User: The target is a STAS domain-containing protein from a Planctomycetaceae bacterium.

Target sequence: MIPESRRLQVYEAGKVTVVGFGGEEILDNINIAECRDDLLALVKDHGAEVIAFDLSGVRLIPSGLLGLMASFRKMNLKIQVYNPSPEIREVFSMTKFDQLIEIRELDDTTS

Starting nanobody, numbered sequentially along the chain: EVQLVESGGGVVQPGGSLRLSCVASRITLSGSPVAWYRQTPGNQRDWLATILSSGSTPYADSVKGRFTVSRDNAKNTVYLQMNSLRPEDTALYYCRDHNDDYWGQGTLVTVSS

In silico complex, binder last:
């Protein structure tokens, strides 16, 4: 069996499009070109203005995914990141990536 | 030349089912996001569903639970299974290949008693 790349999952599609990886870790096995093609299709089909990445279950973020998020920011899409791990938050701080994106938590116990 | 050809349209009663096909020539649909749209006269094309390269399949709220998009790479074909059809589903149905930015010519679905 050929090992399967960790694949993008769409949680919501629309002007705010929410994607993730099913709550599982992503290592070096993510296909960035596939993610880019899929996200561009979602933008074209839905007129997406915001792409939100739910990183629940993801401990480390590949540099390719950071590059992809940055490329969408250059296209004037808003990028949100939900539930980043402490390790990912440290990467965002060190790279100043937290100045390009909005960091959110979805674990709301008070609403 | 590159062509996308939709087929499987026809006349069906409310509550009925149809399966549409989108077959490509001279391009490979595998690995490409493919979307289904529909259009009524005088209106813009409405997005319905997409099968992404990743295999994820988002749906418009109006068809969620009733329509299913799938892909058969061996036949270079994408399908739209339409169940529980309603008169408001009457439209011309198109497929769209995103990687090469092509549209088909459309297949007509009429839902009428």
């Amino acid at each position: 069996m050929i090992p399967e790349s960790r694949r993008l999952q769409v949680y919501e599609a629309g002007k705010v499009t929410v994607v993730g990886f099913g709550g599982e870790e992503i290592l070096d096995n993510i296909n960035i070109a596939e993610c880019r093609d899929d996200l561009l299709a979602l933008v074209k089909d839905h007129g997406a203005e915001v792409i939100a990445f739910d990183l629940s279950g993801v401990r480390l973020i590949p540099s390719g995914l950071l590059g992809l998020m940055a490329s969408f920011r250059k296209m004037n899409l808003k990028i949100q990141v939900y539930n980043p791990s402490p390790e990912i938050r440290e990467v965002f701080s060190m790279t100043k990536f937290d100045q390009l994106i909005e960091i959110r938590e979805l674990d709301d116990t008070t609403s | 030349e590159v062509q996308l050809v939709e087929s499987g349209g026809g006349v069906v009663q409310p509550g009925g089912s149809l399966r549409l096909s989108c077959v490509a020539s001279r391009i490979t649909l595998s690995g490409s996001p493919v979307a289904w749209y529909r259009q009524t006269p005088g209106n813009q094309r409405d997005w319905l569903a997409t099968i992404l390269s990743s295999g994820s399949t988002p749906y418009a709220d109006s068809v969620k639970g009733r329509f299913t998009v799938s892909r058969d790479n061996a036949k270079n074909t994408v399908y739209l299974q339409m169940n529980s059809l309603r008169p408001e589903d009457t439209a011309l149905y198109y497929c769209r290949d995103h990687n090469d930015d092509y549209w088909g010519q459309g297949t007509l679905v009429t839902v009428s008693s």

Model: All structures and outcomes here are computed predictions, and none is confirmed by experiment.

User: Does the nanobody edit H98→D tend to improve or spoil binding?

Model: It is predicted to spoil it badly. In CDR3, H98 rests against the target's A41, K44 and D45 and hydrogen-bonds to D45. The mutant has no reliable pose, plausibly because aspartate puts a negative charge beside that carboxylate.

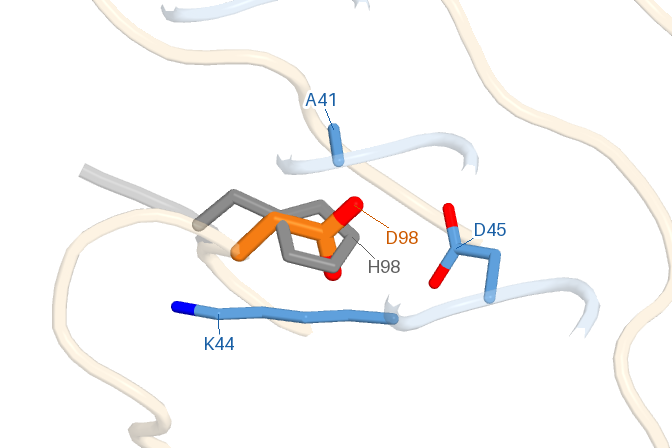
H98→D overlaid on the earlier pose near A41, K44 and D45, with the old side chain gray, the new one orange and target residues blue. Only one of the repeated predictions is pictured each time, with dashes for its possible hydrogen bonds; the text follows the consensus of the predictions, so the two can differ.

User: Does L52→F + S54→R + S56→V + R96→G enhance binding?

Model: No, predicted binding falls sharply, and the placement becomes uncertain. In the baseline's CDR2, L52 lies against the target's D38 and L42, S54 hydrogen-bonds to D38 and the L8 backbone, and S56 touches V10. R96 in CDR3 only grazes K44 and D45. Bulkier residues may crowd CDR2, but no single edit can be blamed.

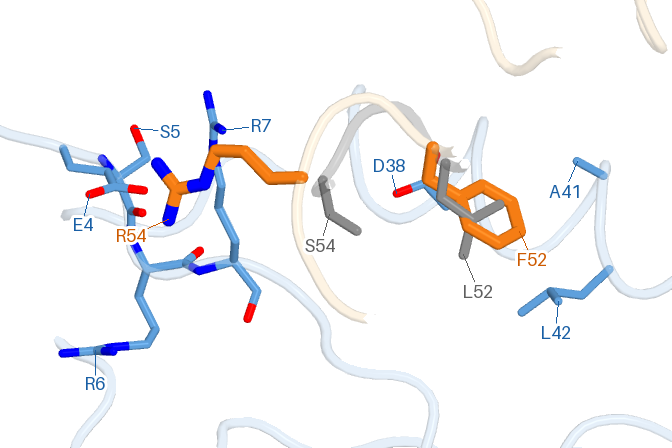
S54→R and L52→F overlaid on the earlier pose, near the target's R7, D38, A41 and L42.

User: True or false: P58→W strengthens binding.

Model: False; modelled binding gets much weaker. P58 in CDR2 just brushes the target's A13 and L42. With tryptophan no dependable complex emerges, suggesting that its large rings do not fit there.

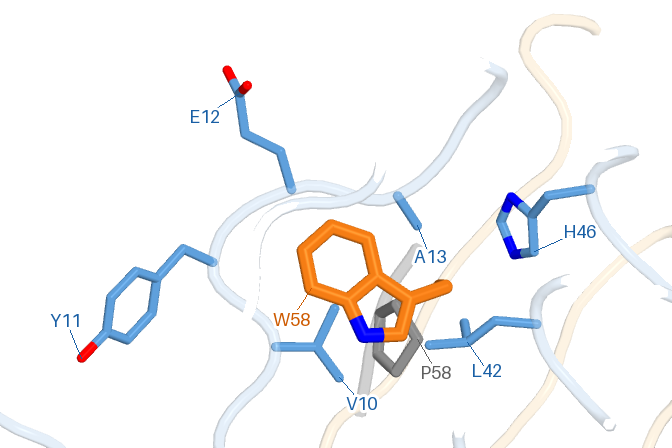
P58→W beside the target's V10, A13, L42 and H46.

User: Does T50→H + L52→K + S53→Y + P58→L gain or lose affinity against the baseline?

Model: It loses a great deal of predicted affinity. These CDR2 edits replace T50, which hydrogen-bonds to the target's D45, and S53, which does so to D38, along with L52 and P58, which both reach L42. The mutant cannot be placed reliably, and the individual effects are inseparable.

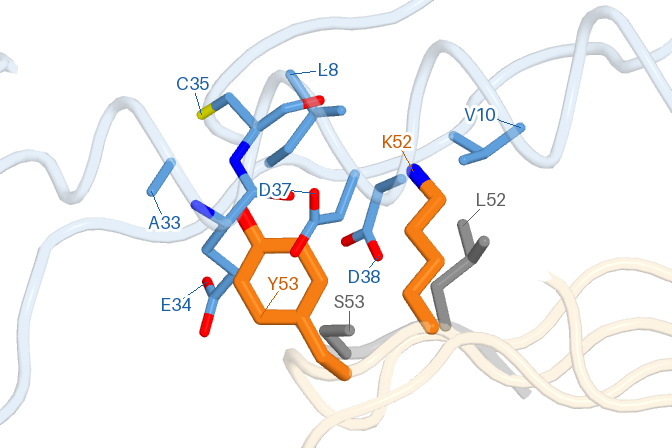
L52→K and S53→Y overlaid on the earlier pose, near the target's V10, E34, D37 and D38.

User: Claim: S53→L and the baseline bind about equally. True or false?

Model: False; the mutant is predicted to bind better, and it becomes the baseline. Serine touches the target's E34 and hydrogen-bonds to D38 through both side chain and backbone. Leucine keeps the backbone bond and lies against both E34 and D38. The added packing seems to outweigh the lost hydroxyl, a reminder that acidic residues also offer carbon surface.

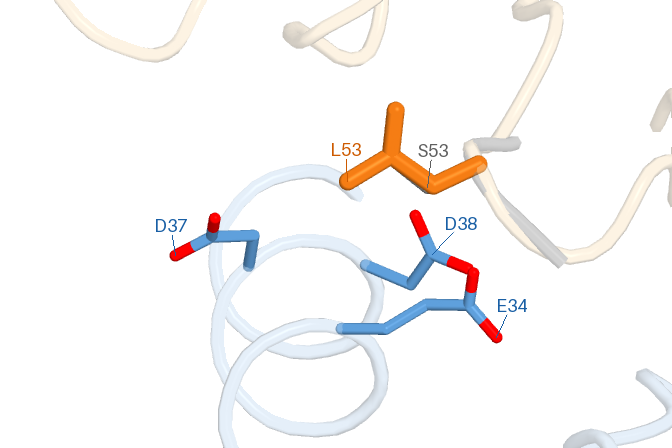
S53→L beside the target's E34, D37 and D38.

User: Is T50→E likely to improve or spoil binding?

Model: It is expected to spoil it severely, leaving no trustworthy pose. The T50 hydroxyl hydrogen-bonds to the target's D45. Glutamate is longer, normally cannot donate that bond, and probably repels the aspartate.

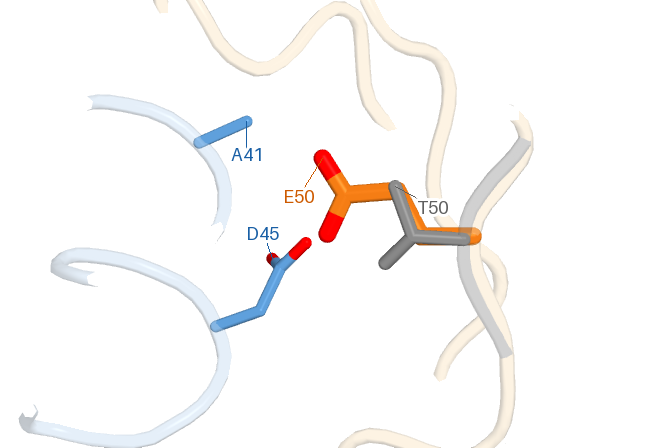
T50→E overlaid on the earlier pose, near the target's A41 and D45.

User: Is binding enhanced by A35→Q + S56→G + H98→I + N99→Y?

Model: No, computed binding is greatly reduced and the pose is unresolved. In the baseline, A35 in CDR1 skims the target's D45, N99 in CDR3 skims D37, and S56 meets V10. Isoleucine cannot reproduce the hydrogen bond from H98 to D45, which makes it a suspect, though this mutant does not isolate it.

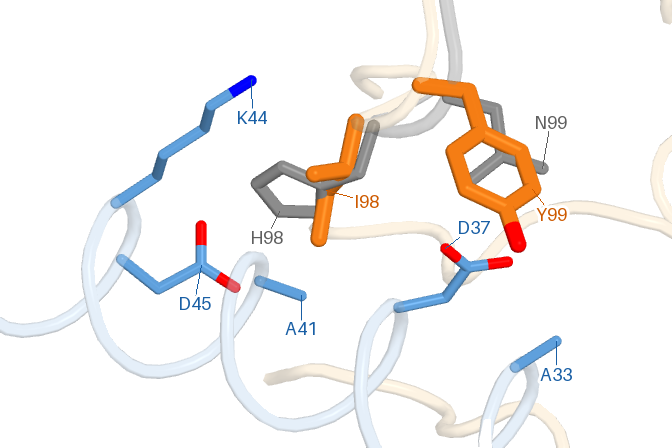
H98→I and N99→Y overlaid on the earlier pose, near the target's D37, A41, K44 and D45.

User: True or false: S54→R alone makes binding stronger.

Model: False; predicted binding is far weaker, with no settled pose. S54 nestles against the target's L8, hydrogen-bonding to its backbone and to D38. Arginine might seem a good partner for an aspartate, but it is probably too long to replace this close-fitting hydroxyl. This edit could also be enough to explain the earlier loss in the mutant containing it.

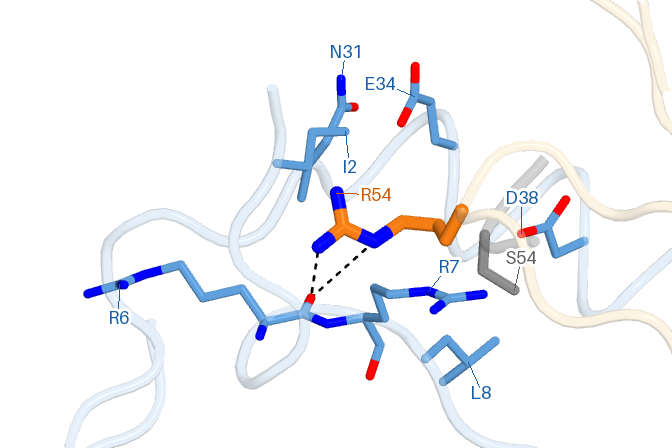
S54→R beside the target's R7, L8, E34 and D38.

User: Compared with the baseline, does L53→R gain or lose affinity?

Model: Neither; predicted affinity is about the same, and leucine stays. Arginine keeps the contact with the target's E34 and the backbone bond to D38. It trades packing on D38 for packing and a salt bridge with D37, apparently an even exchange.

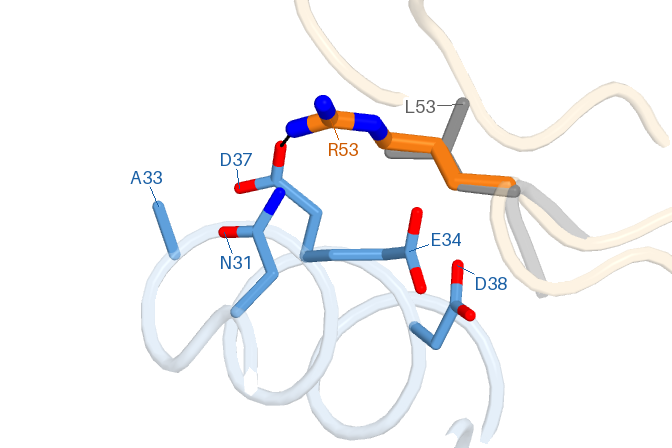
L53→R beside the target's E34, D37 and D38.

User: Claim: G31→S + P33→S + S56→A + R96→K binds about as well as the baseline. True or false?

Model: False; it binds much worse in the prediction. In CDR1, position 31 makes no lasting contact either way, while P33 gives up packing on the target's D37 and A41 for a serine hydrogen bond to D38. A56 only grazes V10, and K96 only grazes K44. The nanobody's D101 gains a salt bridge with K44, but its framework Y37 stops packing on D45. The new polar contacts seem not to repay the lost packing, though the edits are not tested separately.

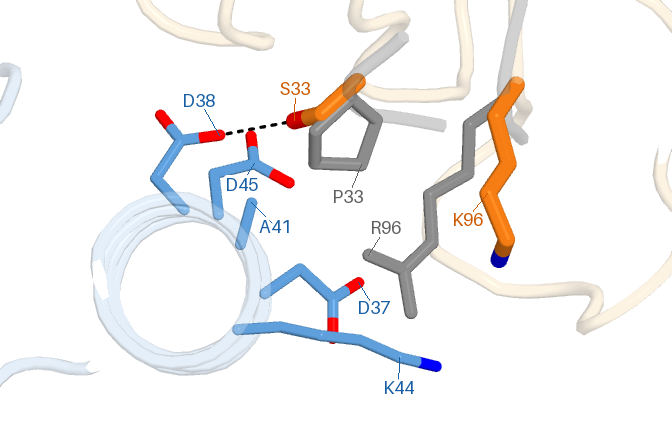
P33→S and R96→K beside the target's D37, D38, A41, K44 and D45.

User: Does T28→S tend to help or harm binding?

Model: It seems to do neither in the prediction, and the baseline stands. Neither threonine nor serine at this CDR1 position keeps any contact with the target, so little change is expected.

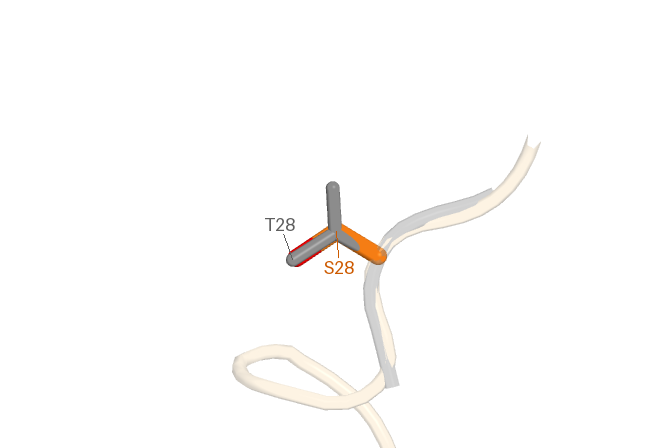
T28→S, with no target residue close enough to be drawn.

User: Does the G31→T + L52→P + L53→Y + S56→V mutant enhance binding?

Model: No, modelled binding drops steeply, and no convincing pose remains. G31 has no steady partner, but L52, L53 and S56 together cover the target's V10, E34, D38 and L42. Proline could also distort CDR2 just where its backbone bonds to D38, although any of the edits may contribute.

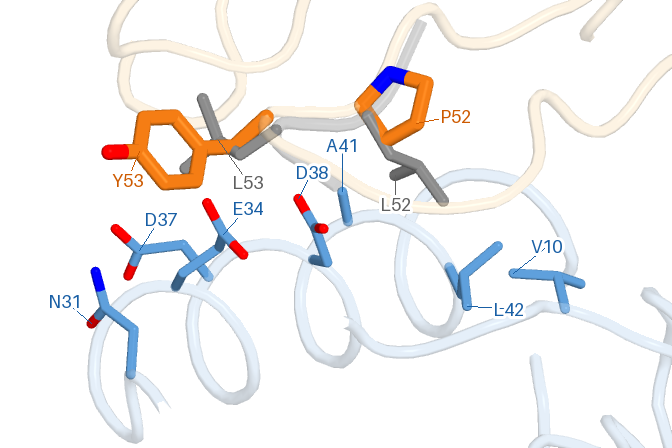
L53→Y and L52→P overlaid on the earlier pose, near the target's E34, D38 and L42.

User: True or false: S56→G + T57→K + P58→T + N99→G strengthens binding.

Model: True, predicted binding improves, and all four edits enter the baseline. Where proline only brushes the target's A13 and L42, T58 sits against A13 and H46 and hydrogen-bonds to H46. The glycines give up the contact of S56 with V10 and the faint one of N99 with D37, while position 57 stays out of contact. The nanobody's R96 also comes near the like-charged K44. Threonine's new contacts are an appealing explanation, but the gain belongs to the set.

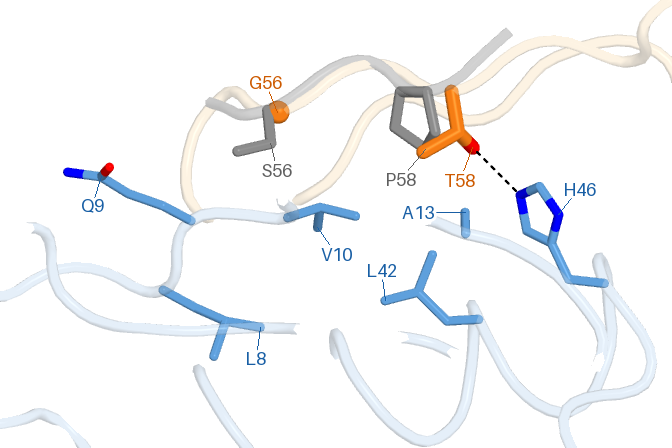
P58→T and S56→G beside the target's V10, A13, L42 and H46.

User: Does L53→R + G56→S + T58→P + D101→N gain or lose affinity?

Model: It loses heavily in predicted affinity and has no reliable placement. Restoring proline removes the hydroxyl that bonds to the target's H46. R53 is neutral in the earlier background, G56 has no steady contact, and D101 in CDR3 only skims K44. That points toward position 58 without proving it.

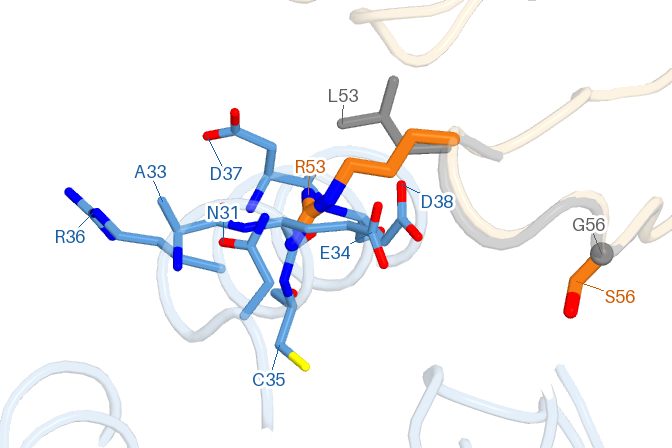
L53→R and G56→S overlaid on the earlier pose, near the target's E34, D37 and D38.

User: Claim: P33→A + L53→R + T58→P + D101→N and the baseline bind about equally. True or false?

Model: False; the mutant is computed to bind far worse. A33 only brushes the target's D38 and A41, losing proline's firm contact with D37 and A41. P58 rests on L42, without threonine's hold on A13 and H46. R53 forms its salt bridge with D37, and N101 skims K44 as aspartate does. The nanobody's S54 shifts its packing from L8 to E34, and R96 moves away from K44. The losses at 33 and 58 plausibly outweigh the salt bridge.

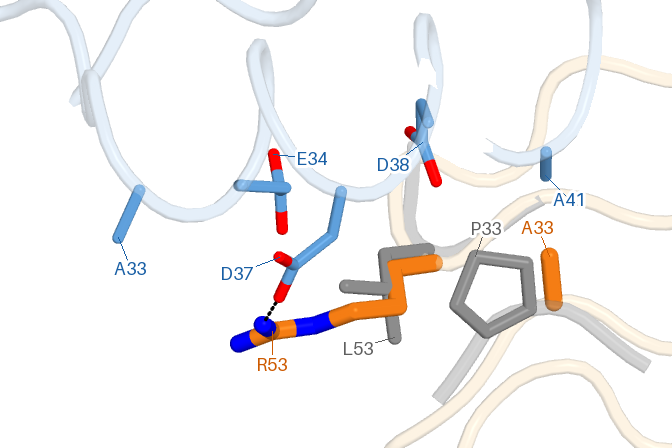
L53→R and P33→A beside the target's E34, D37, D38 and A41.

User: Would L52→V improve or spoil binding?

Model: It is predicted to spoil it markedly. Valine still touches the target's D38 and L42, but the nanobody's S54 no longer packs against L8. The shorter, beta-branched side chain may seat the loop differently, though the contacts alone hardly explain so large a loss.

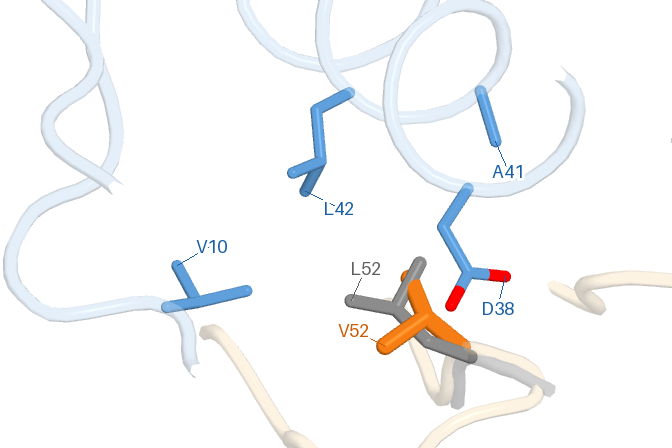
L52→V beside the target's V10, D38, A41 and L42.

User: Does P33→A + L53→R + T58→P + D101→Q enhance binding?

Model: No, expected binding is much reduced, and the pose is uncertain. The mutant again removes P33, which rests on the target's D37 and A41, and T58, which bonds to H46. Since either asparagine or glutamine at 101 accompanies a large loss, the cause may lie in the shared edits or in removing the charge of D101 near K44.

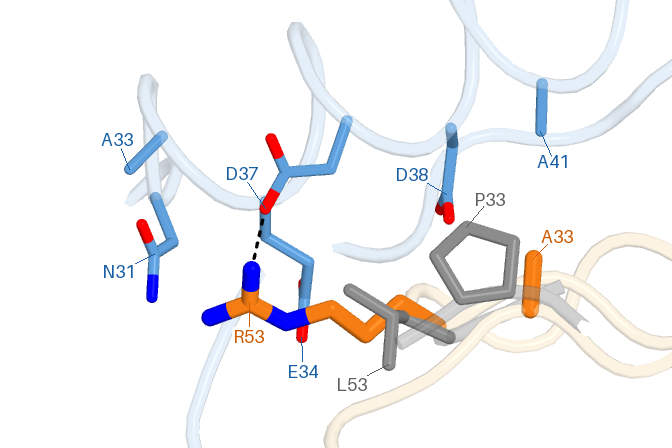
L53→R and P33→A beside the target's E34, D37, D38 and A41.

User: True or false: L52→G strengthens binding.

Model: False; modelled binding gets far weaker, with no dependable pose. Glycine leaves no side chain to cover the target's D38 and L42, and it may loosen the loop. Together with the valine result, this suggests that leucine's size and shape both matter.

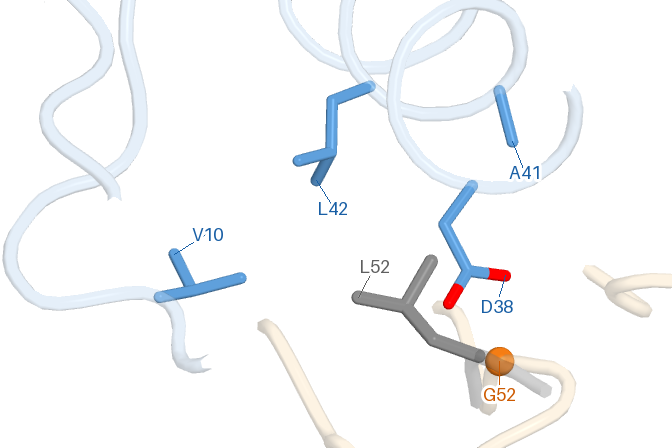
L52→G overlaid on the earlier pose, near the target's V10, D38, A41 and L42.

User: Which design is best overall, and what does this target want from a binder?

Model: The best carries S53→L + S56→G + T57→K + P58→T + N99→G. It is predicted to bind far better than the starting nanobody, with a confidently modelled interface.

Final sequence: EVQLVESGGGVVQPGGSLRLSCVASRITLSGSPVAWYRQTPGNQRDWLATILLSGGKTYADSVKGRFTVSRDNAKNTVYLQMNSLRPEDTALYYCRDHGDDYWGQGTLVTVSS

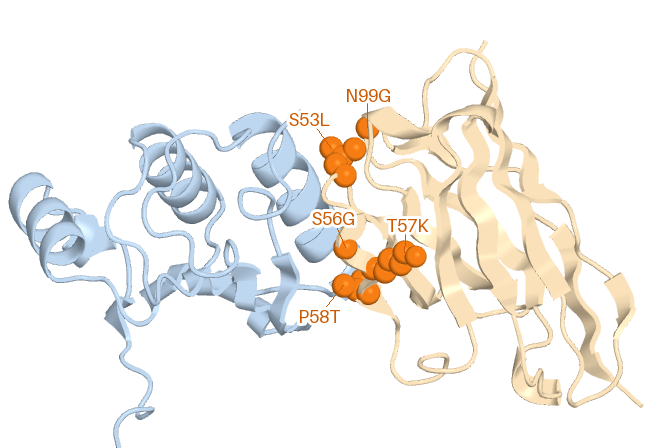
The whole final complex, with the target pale blue, the nanobody pale orange and the side chains that differ from the start as orange spheres.

The predictions favor a binder that combines close packing with hydrogen bonds along the target's acidic helical face. The target's D45 takes hydrogen bonds from the nanobody's Y37, T50 and H98 and a salt bridge from R96, while the framework W47 lies against D45 and H46. The target's D38 is held by the backbone of CDR2 and by the small hydroxyl side chain of S54, which also reaches L8.

Around these, the favored residues are leucine at 52, covering the target's D38 and L42, and a longer side chain than serine at 53, where leucine and arginine do about equally well. Proline at 33, against D37 and A41, and threonine at 58, against A13 and H46, also look valuable, although that evidence comes from combined edits.

The predictions argue against acidic residues at 50 or 98, arginine at 54, tryptophan at 58 and shrinking L52. They also warn against giving up snug packing for an extra hydrogen bond or salt bridge.